# Designing an antibody Fv against the molybdopterin synthase sulfur carrier subunit

The target is the molybdopterin synthase sulfur carrier subunit from Xanthomonadales.

Target sequence: MQVDVRYFAELSERAGSDQQRIQLTASTDAAALYARLQAEHGFRFPIQAMRVAVNGRLADWSQALDDGDEVCFLPPFSGG

Starting Fv, numbered sequentially along each chain: VH: EVQLQQSGPELVKPGASVKISCKASGYDFEYSAMNWVKQSHGKNLEWIGLIDGGSGDTRYNQKFKGKATLTVDKSSRTAYMELLSLTSEDSAVYYCAREYIGDLGLDVWGAGTTVTVSS VL: DIQMTQTTSSLSASLGDRVTISCRASQDISKKLHWYQQKPDGTVNLLIFYTKIYESGVPSRFSGSGSGTDYSLTISNLEQEDIATYFCQQSYSLPSTFGGGTKLEIK

Every structure and binding outcome here is a computed prediction rather than a measurement.

## Candidate 1: heavy-chain Y100Q

Assess whether heavy-chain Y100Q, in CDR-H3, damages predicted binding to the target.

Prediction: It does; binding suffers badly, and the starting design remains the running best.

Tyrosine lies against target A49 and P76 and hydrogen-bonds to the backbone of A49, in a helix. Glutamine loses these contacts and rests against target R51 instead, although the backbone hydrogen bond with target F77 survives. A flexible amide seems a poor substitute for a broad ring tipped with a hydroxyl.

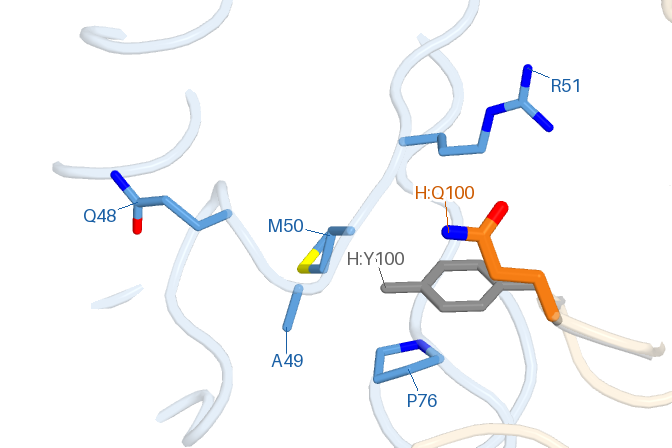
Heavy-chain Y100Q near target A49, R51 and P76, with the old side chain in gray, the new one in orange and target residues in blue. These views use one predicted model apiece and draw its polar contacts as dashes; some don't hold up in repeat predictions, and the text doesn't count them.

## Candidate 2: heavy-chain E99I and Y100F

Does pairing heavy-chain E99I with Y100F, both in CDR-H3, weaken or strengthen predicted binding?

Prediction: It weakens binding greatly, so neither mutation is kept.

Isoleucine touches target F77, as glutamate did. Phenylalanine at 100, however, only grazes target P76 and F77, without tyrosine's hydrogen bonds or its contact with target A49. New contacts from heavy-chain L50 to target F77 and from light-chain I53 to target C72 do not compensate. The loosening at 100 is a plausible cause, but this candidate cannot separate the two mutations.

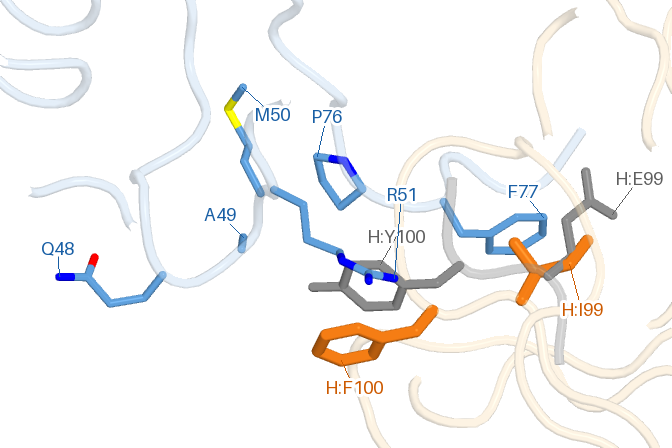
Heavy-chain E99I and Y100F near target A49, P76 and F77.

## Candidate 3: heavy-chain D52Y

Would the heavy-chain D52Y variant, altered in CDR-H2, hurt the binder's modelled grip on the target?

Prediction: Yes, it would weaken binding, and D52 stays.

Aspartate sits against target F77, in the loop near the target's C-terminus. Tyrosine keeps that contact and reaches target G79, while heavy-chain Y31 gains a backbone hydrogen bond with F77. These apparent gains do not explain the decline.

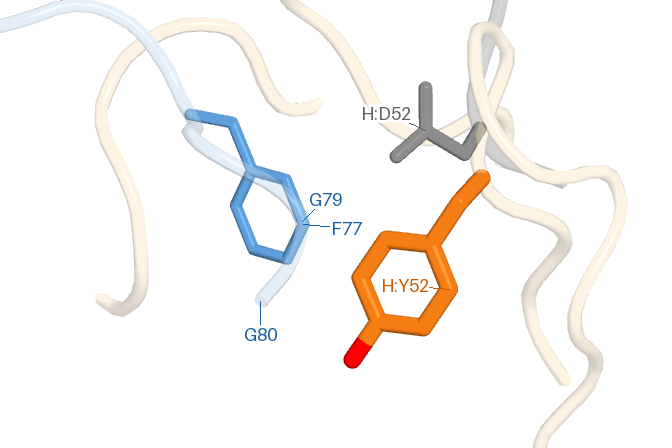
Heavy-chain D52Y near target F77, G79 and G80.

## Candidate 4: heavy-chain S32A and G102L

Is the modelled interaction likely to be reinforced by heavy-chain S32A in CDR-H1 together with G102L in CDR-H3?

Prediction: Yes, likely reinforced. This candidate becomes the running best, and both mutations carry forward.

Position 32 only brushes target F77, whether serine or alanine. Glycine at 102 skims target P75, P76 and F77, whereas leucine settles against F77, offering a hydrophobic side chain to its ring. Heavy-chain Y31 also gains backbone hydrogen bonds with target F77 and S78 and contact with G79. The target's tail thus looks better held, though neither mutation can be credited alone.

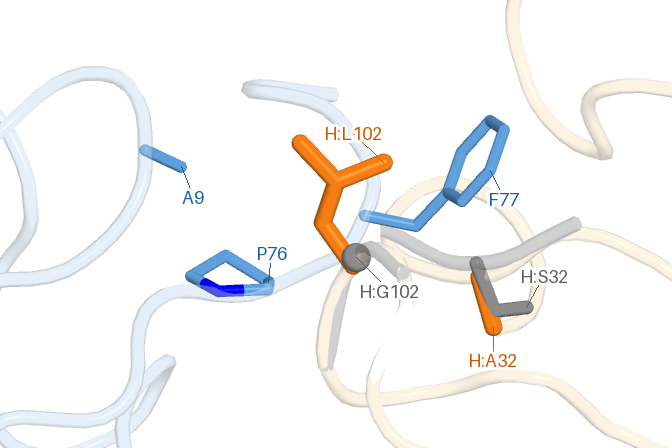
Heavy-chain S32A and G102L near target A9, P76 and F77.

## Candidate 5: heavy-chain A33Y

Would swapping the running best for the heavy-chain A33Y variant, altered in CDR-H1, improve our predicted hit against the target?

Prediction: No, it is a major setback, and A33 stays.

Both alanine and tyrosine contact target F77. With tyrosine, though, nearby heavy-chain Y31 loses its contact with target A49 and its backbone hydrogen bonds with F77 and S78. The large ring probably crowds the space around F77 and shifts CDR-H1 relative to the target.

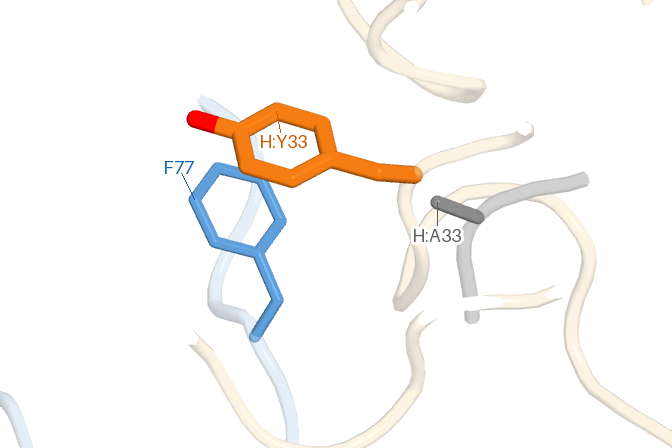
Heavy-chain A33Y beside target F77.

## Candidate 6: heavy-chain A33V and I101Y

Assess whether heavy-chain A33V in CDR-H1, combined with I101Y in CDR-H3, damages predicted binding.

Prediction: It does; binding falls sharply, and both mutations are dropped.

Tyrosine at 101 keeps isoleucine's contacts with the target strand residues R51 and L74, adding a hydrogen bond to R51 and contact with P75. Valine at 33 still meets target F77. Elsewhere, heavy-chain Y31 loses its contact with target A49 and its backbone hydrogen bond with S78, and heavy-chain L50 leaves F77. The resemblance to A33Y suggests crowding at 33, but I101Y may contribute too.

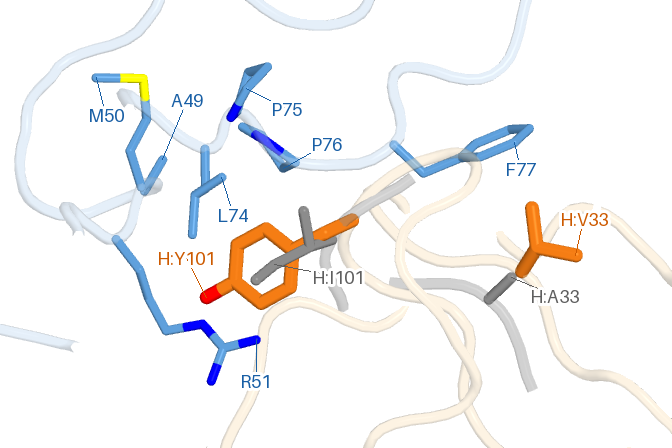
Heavy-chain A33V and I101Y near target R51, L74, P75 and F77.

## Candidate 7: heavy-chain Y100L

Does heavy-chain Y100L weaken or strengthen predicted binding to the target?

Prediction: It weakens binding severely, and the running best is unchanged.

Like glutamine, leucine keeps the backbone hydrogen bond with target F77 and leans on target R51, but gives up A49 and P76. A new hydrogen bond from light-chain Y50 to target R6 does not offset this. Hydrophobicity alone appears insufficient here, since leucine lacks tyrosine's reach, flat face and hydroxyl.

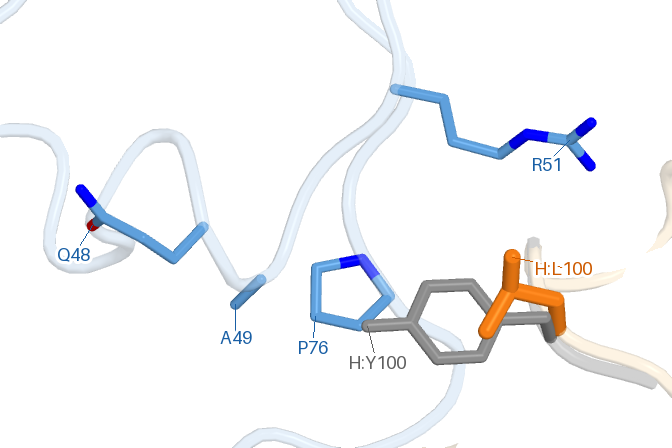
Heavy-chain Y100L near target A49, R51 and P76.

## Candidate 8: heavy-chain Y100F

Would heavy-chain Y100F on its own hurt the binder's modelled grip?

Prediction: Yes, it would weaken binding, so Y100 stays.

Phenylalanine contacts target A49 and R51 and preserves the backbone hydrogen bond with F77. It loses contact with P76 and, having no hydroxyl, the hydrogen bond to the A49 backbone. Light-chain Y54 gains a backbone hydrogen bond with target L58. The decline is milder than with glutamine or leucine, suggesting that the ring does part of the work and the hydroxyl adds to it.

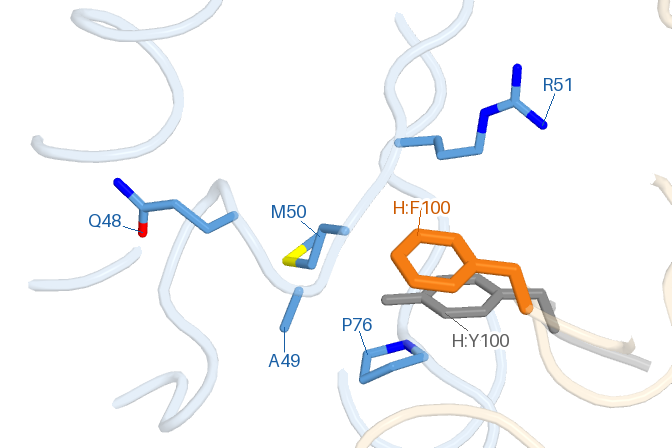
Heavy-chain Y100F near target A49, R51 and P76.

## Candidate 9: light-chain Y54N

Is the modelled interaction likely to be reinforced by light-chain Y54N, in CDR-L2?

Prediction: No, likely undermined, and the mutation is not kept.

Tyrosine lies along R57 in a target loop and forms a backbone hydrogen bond with target G56. Asparagine keeps the bond but loses R57. A new salt bridge from light-chain K52 to target E70 and contact from light-chain I53 to target A53 do not make up the difference. Aromatic rings pair well with arginine, which may be what the short amide cannot reproduce.

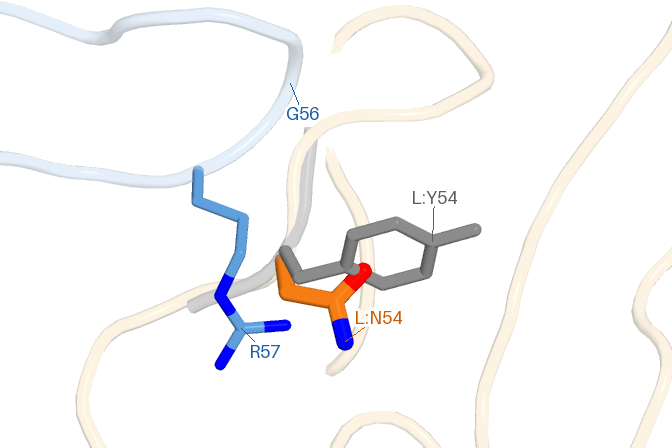
Light-chain Y54N near target G56 and R57.

## Candidate 10: heavy-chain A33M and E99W

Would swapping the running best for the variant with heavy-chain A33M and E99W improve our predicted hit?

Prediction: No, it is a large step backward, and neither mutation carries forward.

Both positions touch target F77 before and after, now with bulkier side chains. Heavy-chain Y31 loses its backbone hydrogen bonds with target F77 and S78 and its contact with G79. In exchange, heavy-chain I101 reaches target P75 and light-chain Y54 hydrogen-bonds to the backbone of target L58. Overfilling the space around F77 is a reasonable inference, with either mutation or both responsible.

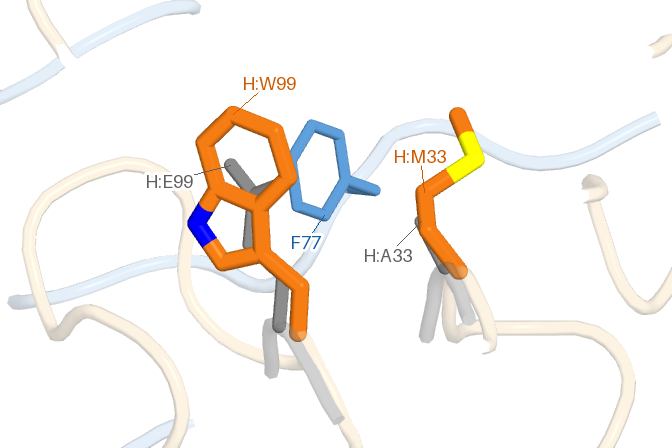
Heavy-chain A33M and E99W beside target F77.

## Candidate 11: heavy-chain A33G

Assess whether heavy-chain A33G damages predicted binding to the target.

Prediction: It doesn't; binding is about the same. With no clear gain, the running best keeps A33.

Removing alanine's methyl group leaves only a glancing contact with target F77. That the loss costs so little suggests position 33 matters more for leaving room than for touching the ring.

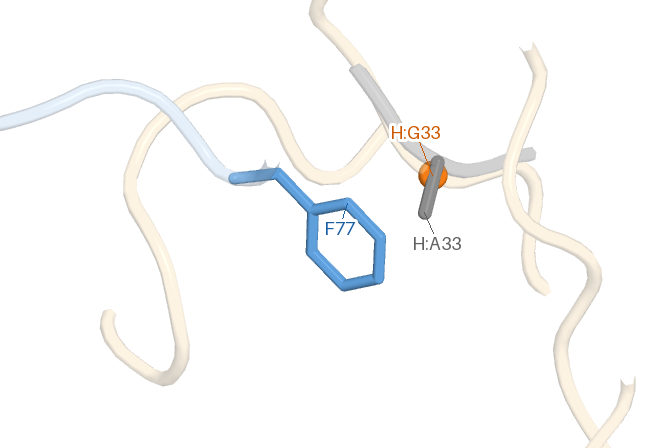
Heavy-chain A33G beside target F77.

## Candidate 12: light-chain Y54D

Does light-chain Y54D weaken or strengthen predicted binding?

Prediction: It weakens binding, and Y54 stays.

Aspartate retains the backbone hydrogen bond with target G56 and the contact with R57, and adds a salt bridge to R57 and a backbone hydrogen bond with L58. The contacts alone do not explain the result. Taken with Y54N, it suggests that tyrosine's broad surface is worth more here than a small polar group, even one of complementary charge.

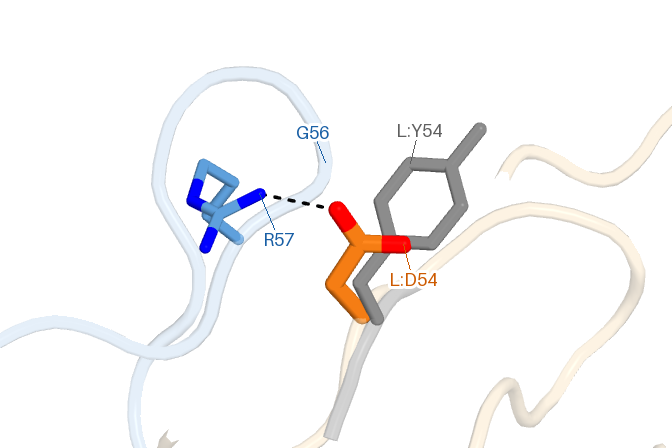
Light-chain Y54D near target G56 and R57.

## Candidate 13: heavy-chain D107R

Would the heavy-chain D107R variant, altered in CDR-H3, hurt the binder's modelled grip?

Prediction: Yes, it would weaken binding drastically, so D107 stays.

Aspartate forms a salt bridge with target R51. With arginine, the complex cannot be modelled reliably, so its new contacts are unknown. Repulsion is a plausible cause: the mutation removes a negative partner for R51 and adds positive charge where heavy-chain R98 already lies close by.

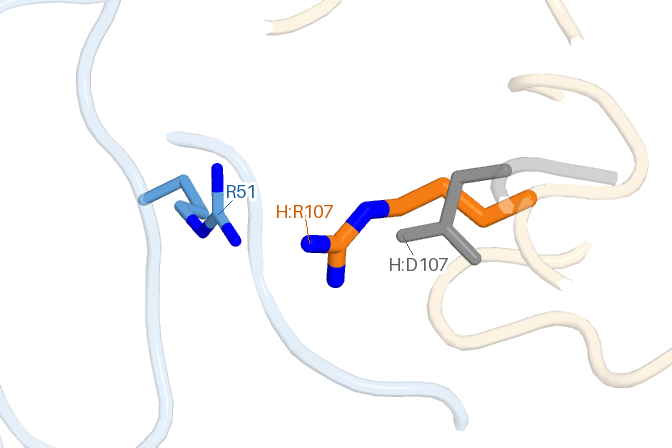
Heavy-chain D107R near target R51.

## Candidate 14: heavy-chain E30T and A33V

Is the modelled interaction likely to be reinforced by heavy-chain E30T and A33V, both in CDR-H1?

Prediction: No, likely undermined by a wide margin, and the running best stands.

E30 has a backbone hydrogen bond to target S78, whereas threonine makes no consistent target contact. Valine at 33 still touches target F77, but heavy-chain L50 and E99 no longer do. Branched valine may push F77 away from these neighbors, in keeping with the other enlargements at 33, although a cost from E30T cannot be excluded.

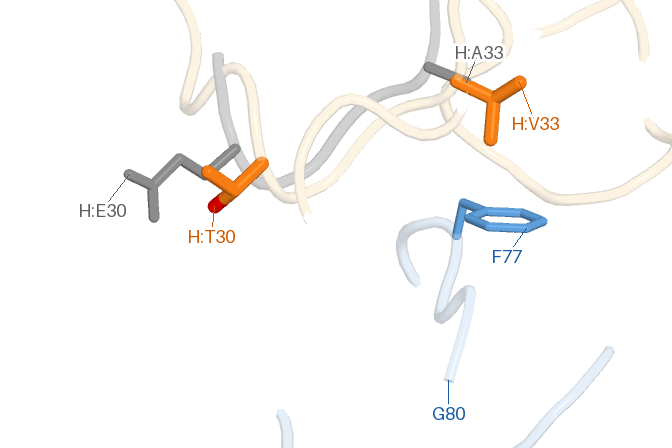
Heavy-chain E30T and A33V near target F77 and G80.

## Candidate 15: heavy-chain L102F

Would swapping the running best for the heavy-chain L102F variant improve our predicted hit?

Prediction: Yes, it is an improvement, and this candidate becomes the running best.

Leucine contacts target F77. Phenylalanine keeps that contact, extends to A9 in another target loop, and gains a backbone hydrogen bond with target P75. As the only mutation, it earns the credit. Its ring probably fills the space between the two loops and helps CDR-H3 settle against the target backbone.

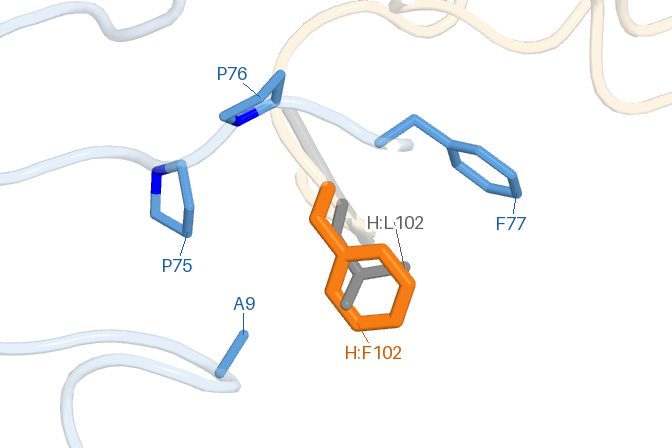
Heavy-chain L102F near target A9, P75, P76 and F77.

## The overall best design

Candidate 15 is the overall best, differing from the start by heavy-chain S32A and G102F. It is predicted to bind far better than the starting Fv, and its interface is modelled with confidence.

Final sequence: VH: EVQLQQSGPELVKPGASVKISCKASGYDFEYAAMNWVKQSHGKNLEWIGLIDGGSGDTRYNQKFKGKATLTVDKSSRTAYMELLSLTSEDSAVYYCAREYIFDLGLDVWGAGTTVTVSS VL: DIQMTQTTSSLSASLGDRVTISCRASQDISKKLHWYQQKPDGTVNLLIFYTKIYESGVPSRFSGSGSGTDYSLTISNLEQEDIATYFCQQSYSLPSTFGGGTKLEIK

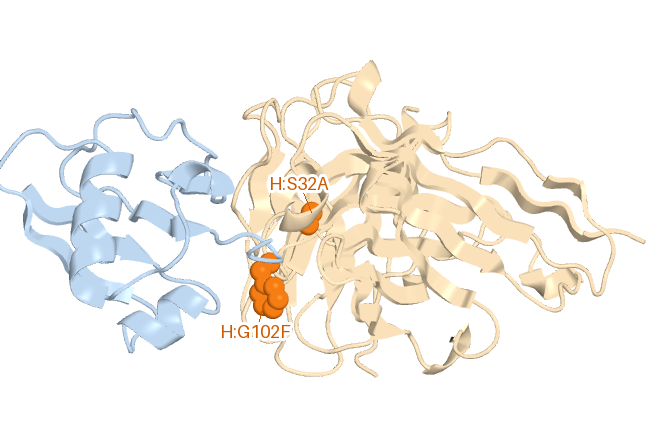
The whole final complex, with the target in pale blue, the binder in pale orange and side chains that differ from the start as orange spheres.

## What this target wants from a binder

The predictions favor a close fit around target F77, which is surrounded by heavy-chain A33, L50, D52, E99 and F102, while heavy-chain Y31 holds the backbone of the target's tail. Heavy-chain 102 does best with a large hydrophobic side chain, phenylalanine over leucine. Heavy-chain 33 should stay alanine or glycine, since every candidate with something larger there is predicted to bind far worse. Tyrosine at heavy-chain 52 is also disfavored, as are isoleucine and tryptophan at 99, though those two appear only alongside other mutations.

The predictions also favor tyrosine at heavy-chain 100, with its ring against target A49 and P76 and its hydroxyl available to the A49 backbone. At light-chain 54, beside target R57, they prefer tyrosine to asparagine or aspartate. Heavy-chain I101 and L104 and light-chain F49 and Y50 cover target F8, L58 and L74 with hydrophobic or aromatic side chains, though none is tested alone.

Near target R51, the predictions favor aspartate over arginine at heavy-chain 107, even though that salt bridge is not among the final model's contacts. Throughout, extra contacts are no guarantee of better predicted binding, especially when they come with a looser hold on the target's tail.